# Side-chain replacements in a minibinder against a DUF6795 protein

The target, a DUF6795 domain-containing protein from Marinimicrobium: MSLFGEKQNIVVASPVEGIITHHGTPAAGAQVEQFLRWKDENGETRTVETDKSGHFLLPVREDEVRISPLSRFVIHQKITVRFQGEETVIWSLGTSHRELYGELGKKPEALHCELTGEPATMELEDGLLYTLCHWN

The 64-residue starting binder: NILEEIIEILDKIATDLFAIYIFLKELDPKSKDVKRVKKKIKFVIFLIREAQSELEKERRKEKQ

Backbone model:
């Protein structure tokens, strides 16, 4: 009995890996907090820490969901960095893509987030991204 | 901190408006009225993000 939408594995968030700097210096020991909301209002938060080079890795987040006939999946991702008592939003994304690396349509290479940088809004295919990060 | 709270509220409003934008895309993709509303919602999102960016800069000045 699978008439009301089959369960599907989706990628809620592709891996996000990069370097964080503050005034051009590696932000070592920074707390990188990822907030994800895709199925209920409360969402889910995960935290990792940067290493001595300012490097961080947020692993993939997958989920098994039932797809409604209405297909109303909108995924929200907000990445916030806490460093030296300051909180900086480095990445805030809304997207309807649910496949691996669908957020940007490719894997972002050499992701670099300078905490004093200027954020900008970028229009994506079925997505909108607010970020101060840069990538290839 | 009041500035940080305002920034967080603006971010939430922008992401919720994006959800509305996507839902309108599904509602009636051929409707001229729906297309017009979608353009307005996208424009509002851009304005909110612009305001958020300016407040982020103000916050950085206070921390220097």
């Amino acid at each position: 009995m699978s008439l009301f939408g089959e369960k599907q594995n989706i990628v809620v968030a592709s891996p996000v890996e990069g370097i964080i700097t503050h005034h051009g210096t590696p932000a070592a020991g920074a707390q990188v907090e990822q907030f994800l909301r895709w199925k209920d209002e409360n969402g889910e938060t995960r935290t990792v820490e940067t290493d001595k080079s300012g490097h961080f890795l947020l692993p993939v987040r997958e989920d098994e969901v039932r797809i409604s006939p209405l297909s109303r999946f909108v995924i929200h991702q907000k990445i916030t960095v806490r460093f030296q008592g300051e909180e900086t939003v480095i990445w805030s994304l809304g997207t309807s893509h649910r496949e691996l690396y669908g957020e940007l349509g490719k894997k972002p290479e050499a992701l670099h987030c300078e905490l004093t940088g200027e954020p900008a809004t970028m229009e994506l295919e079925d997505g909108l991204l607010y970020t101060l990060c840069h990538w290839n | 901190n009041i500035l940080e709270e305002i920034i967080e509220i603006l971010d939430k409003i922008a992401t919720d408006l994006f959800a509305i934008y996507i839902f309108l895309k599904e509602l009636d993709p051929k409707s001229k009225d729906v297309k017009r509303v979608k353009k307005k919602i996208k424009f509002v999102i851009f304005l909110i993000r612009e305001a958020q960016s300016e407040l982020e800069k103000e916050r950085r000045k206070e921390k220097q």

Two binder helices lie across the target's strands and loops, where hydrophobic V74, L128 and Y130 sit among charged residues such as R37, K78 and D126. All structures and outcomes here are unverified computed predictions, not measurements. Each mutant is made from and compared with the reference, the best design so far.

## T15->H and Q52->L

Does this pair leave binding unchanged?

Result: No, predicted binding goes down. In the reference, T15 rests against target H76 and Q52 against target Y130. The mutant has no reliable pose, and neither replacement can be singled out.

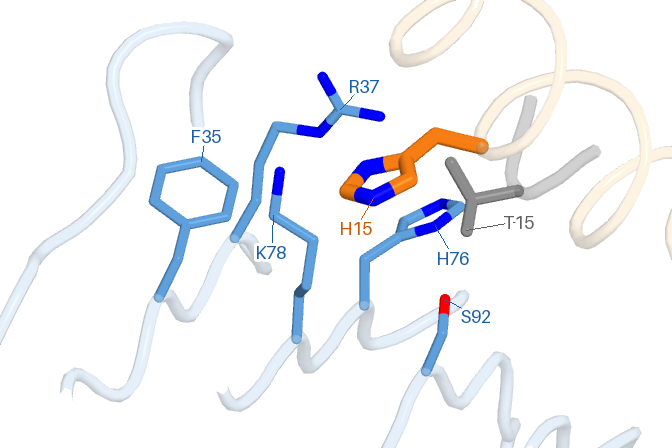
T15->H near target R37, H76 and K78, with the old side chain gray, the new orange and target residues blue. These views use one predicted model apiece and draw its polar contacts as dashes; the text goes by what most predictions agree on, which may be fewer bonds.

## E4->A and F18->L

Do these replacements make a weaker binder?

Result: Yes, it is predicted to be weaker. Alanine removes a negative charge near target E87, while leucine replaces a ring lying against target V74, G94, T95 and D126 through L128. Lost packing may outweigh any relief of repulsion.

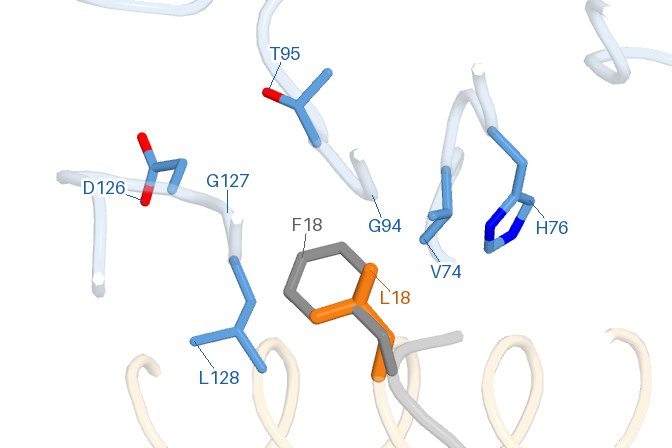
F18->L near target V74, G94 and L128.

## K12->H

Is this mutant going to bind worse?

Result: Yes, worse in the model. K12, on the first helix, sits near the like-charged target R37. Mostly neutral histidine should ease that repulsion, so this contact does not explain the loss.

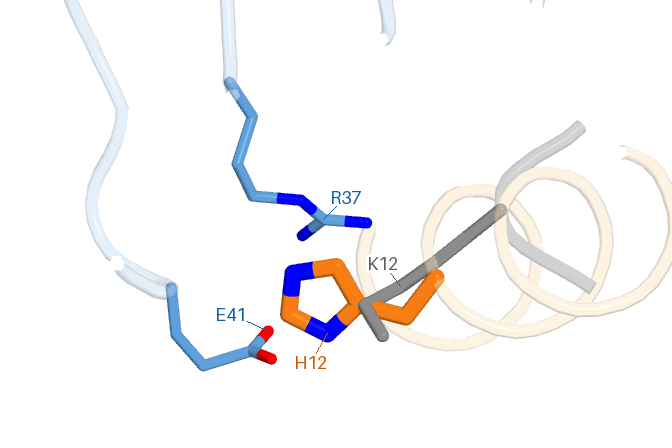
K12->H near target R37 and E41.

## K12->Y and R59->K

With only these differences from the reference, would binding remain the same?

Result: No, it is predicted to decrease sharply. Tyrosine adds bulk near target R37, and lysine may not reproduce R59's hydrogen bond to the backbone of target E87. Either could contribute.

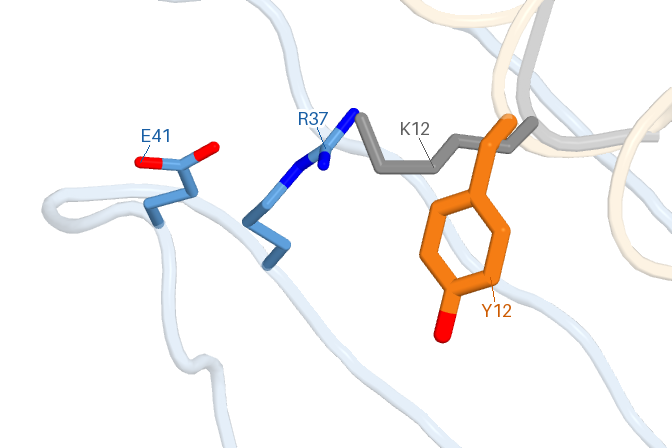
K12->Y near target R37 and E41.

## K57->E and R60->N

What is the expected affinity change?

Result: A large decrease. On the second helix, K57 forms a salt bridge with target E118, and R60 hydrogen-bonds to the target backbone at L115 and G117. Glutamate probably brings repulsion, and asparagine may fall short.

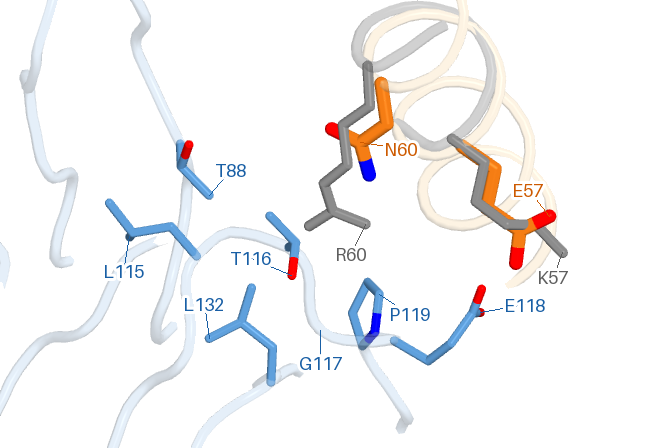
K57->E and R60->N near target L115, G117 and E118.

## D11->Y and E26->S

Is this mutant a poorer binder than the reference?

Result: Yes, it is modelled as far poorer. D11 pairs with target K78 and hydrogen-bonds to target S92, whereas E26 only grazes target R72. Losing aspartate's charge is the likelier cause, though it is not tested alone.

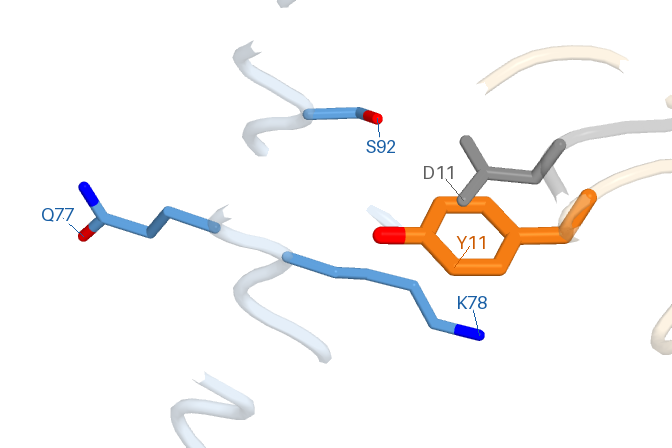
D11->Y near target K78 and S92.

## K25->V

Does K25->V leave binding unchanged?

Result: Yes, predicted binding is about the same. Valine gives up the salt bridge to target D126 and finds no lasting partner, suggesting that the bridge adds little here. The starting design remains the reference.

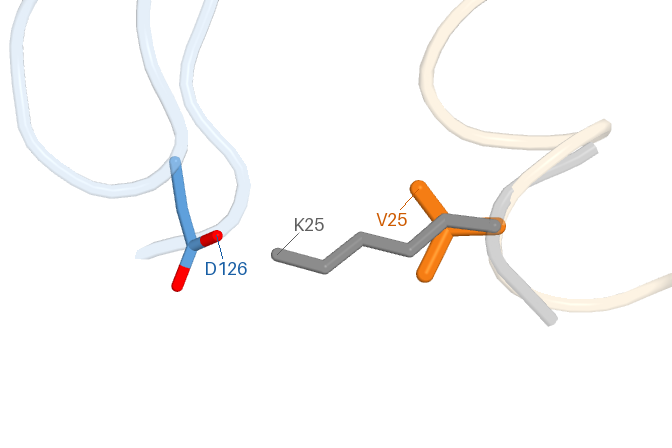
K25->V near target D126.

## E56->H

Does E56->H make a weaker binder?

Result: No, it is predicted to be stronger, and becomes the reference. E56, on the second helix, only brushes target V89 and Y130. Histidine hydrogen-bonds to target K78 and E87 and nestles against T80 and V89, plausibly because its ring can both donate and accept hydrogen bonds. The binder also shifts, bringing T15 against target R37 and Y21 against target L128.

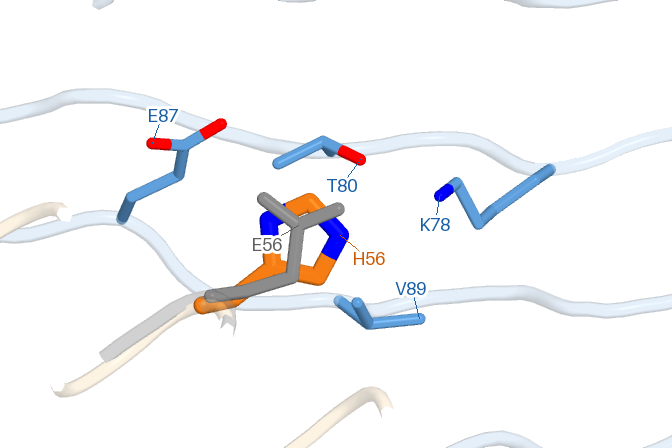
E56->H near target K78, T80, E87 and V89.

## F18->H and K25->L

Is this mutant going to bind worse?

Result: Yes, much worse in the model. Histidine puts a polar ring where F18 meets target V74 and L128, and leucine cannot pair with target D126. The tolerance of K25->V, albeit in the earlier pose, points toward position 18.

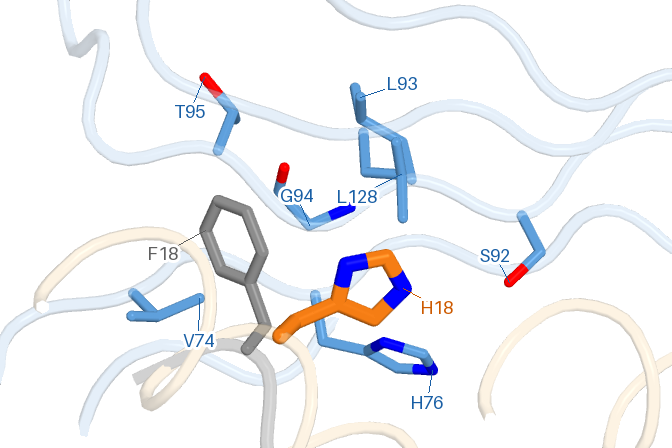
F18->H near target V74, G94 and L128.

## T15->N

If T15->N were the only difference from the reference, would binding remain the same?

Result: No, computed binding falls steeply. T15 hydrogen-bonds to target R37 and fits against both R37 and H76. Asparagine is also polar, so threonine's compact, branched shape may be what matters.

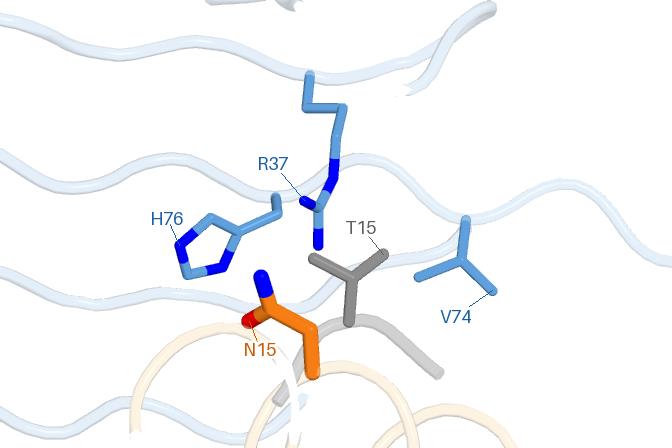
T15->N near target R37, V74 and H76.

## A19->L and F46->W

What is the expected affinity change?

Result: None to speak of, so neither is kept. Position 19 trades target V74 for R72, while tryptophan touches target Y130 as phenylalanine does. The extra bulk seems tolerated but unrewarded.

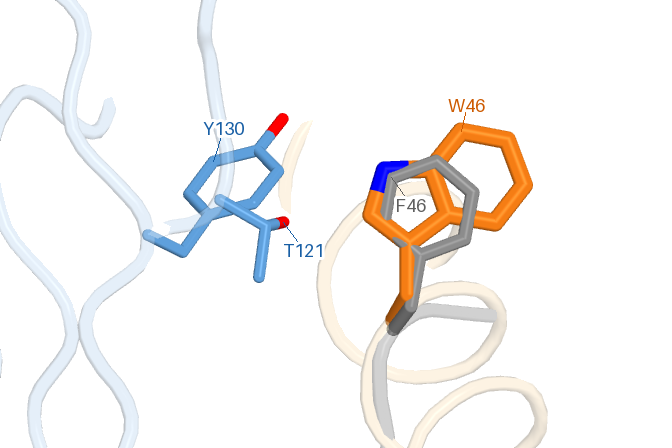
F46->W near target T121 and Y130.

## Y21->I and F23->Y

Is this mutant a poorer binder than the reference?

Result: Yes, far poorer by prediction. Y21 hydrogen-bonds to target E123 and leans on target L128, while F23 meets target R72. Isoleucine lacks both ring and hydroxyl, but the added hydroxyl at 23 could also be responsible.

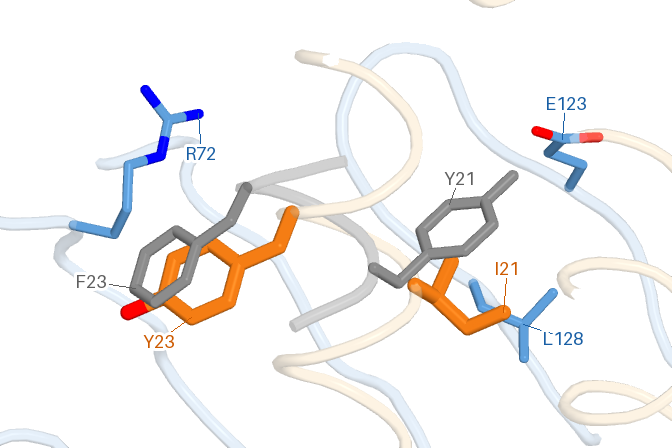
Y21->I and F23->Y near target R72, E123 and L128.

## K12->E

Does K12->E leave binding unchanged?

Result: No, predicted binding drops greatly. In this reference, K12 lies against target R37 and E41. Glutamate may repel E41, but the earlier loss with histidine suggests that lysine's own reach or charge also matters.

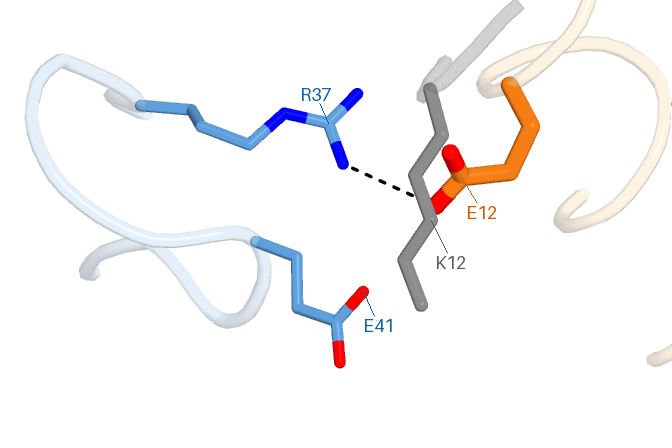
K12->E near target R37 and E41.

## Y21->W and R60->A

Do these replacements make a weaker binder?

Result: No, it is predicted to be far stronger, and both enter the reference. Tryptophan gives up tyrosine's hydrogen bond but spreads over target E123, D126 and L128. Alanine touches target E86 and E87 instead of G85 and E86, and binder Q52 gains a hydrogen bond to target K78. The broader ring is a plausible cause, but the two effects cannot be separated.

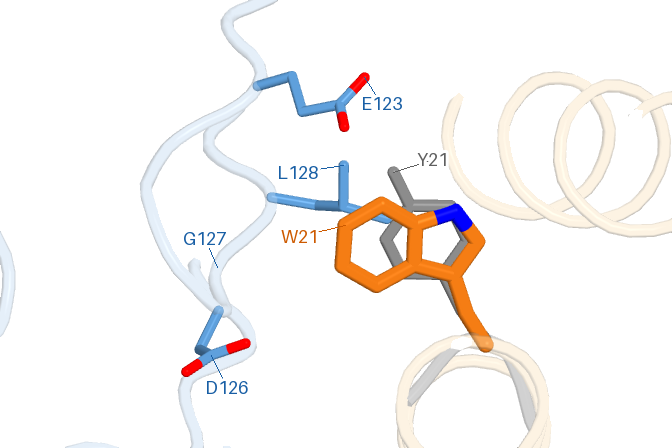
Y21->W near target E123, D126 and L128.

## I22->L and R49->W

Is this mutant going to bind worse?

Result: No, better in the model, and it becomes the reference. Position 22 keeps its contact with target D126. Tryptophan forfeits arginine's hydrogen bonds to target S92 and L128, but still covers S92, L93, L128 and Y130 and adds L129. A large ring may suit these mostly hydrophobic strand residues, though binder L22 could contribute.

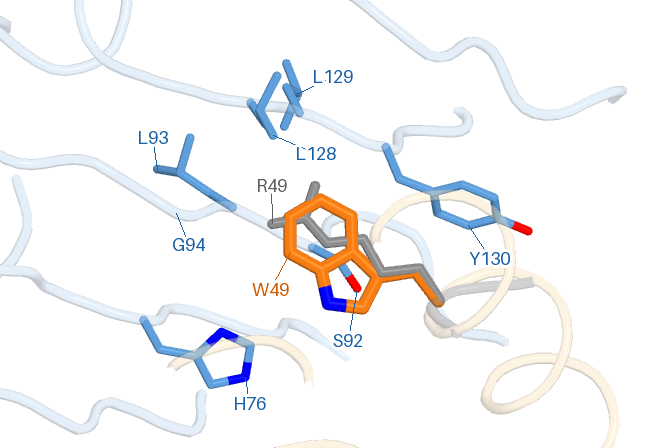
R49->W near target S92, L93, L129 and Y130.

## E50->G and S53->A

With only these differences from the reference, would binding remain the same?

Result: Yes, predicted binding stays about level, and neither is kept. Position 50 hardly reaches target Y130 either way, and alanine fits against target V89 and Y130 as serine does.

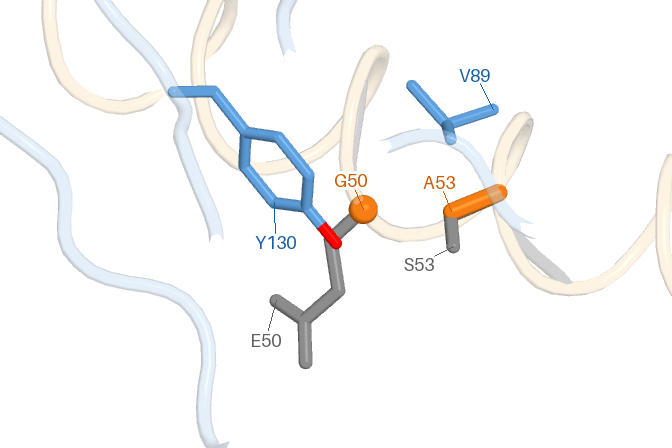
E50->G and S53->A near target V89 and Y130.

## W49->N and K61->R

What is the expected affinity change?

Result: A decrease. Asparagine hydrogen-bonds to target S92 and still touches Y130, but loses L93, L128 and L129. Position 61 has no persistent contact before or after, so the smaller side chain at 49 is the likelier cause.

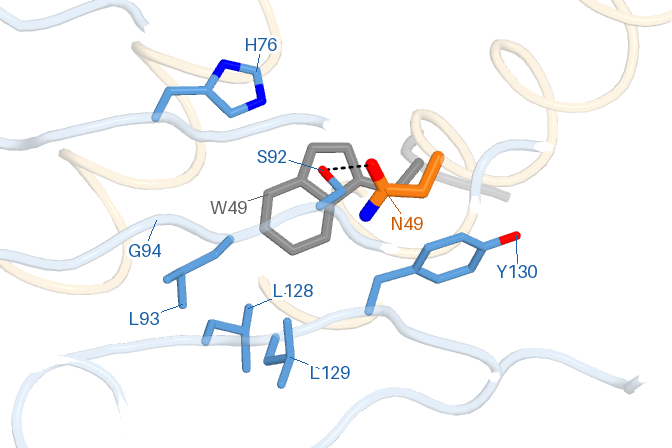
W49->N near target S92, L128 and Y130.

## E26->Q and W49->N

Is this mutant a poorer binder than the reference?

Result: Yes, it is predicted to be poorer. Glutamine turns a glancing contact with target R72 into a hydrogen bond, but N49 again covers less surface, and F18 again loses target V74 and T95. The repeated loss implicates W49->N.

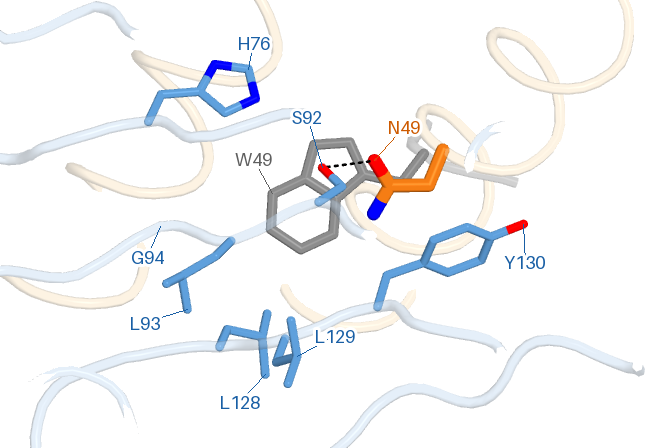
W49->N near target L93, L128 and L129.

## What the target wants

The best design overall carries Y21->W, I22->L, R49->W, E56->H and R60->A, and is predicted to bind far better than the start: NILEEIIEILDKIATDLFAIWLFLKELDPKSKDVKRVKKKIKFVIFLIWEAQSELHKERAKEKQ

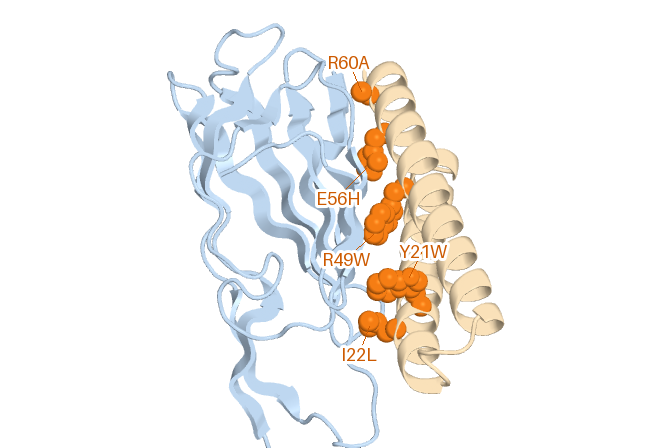
The final complex, with the target pale blue, the binder pale orange and side chains that differ from the start as orange spheres.

The predictions favor aromatic side chains around target L128: F18 and W21 on the first helix and W49 on the second, though each is tested only alongside another replacement. Polar positions call for a specific fit. Single replacements support H56 between target K78 and E87, T15 against target R37, and lysine at 12, while D11 probably needs its charge for target K78.

Positions 19, 25, 46, 50 and 53 appear more forgiving. The predictions argue against smaller or more polar side chains at 18 and 49, asparagine at 15, charge reversal at 12, and trading broad hydrophobic packing for an isolated hydrogen bond.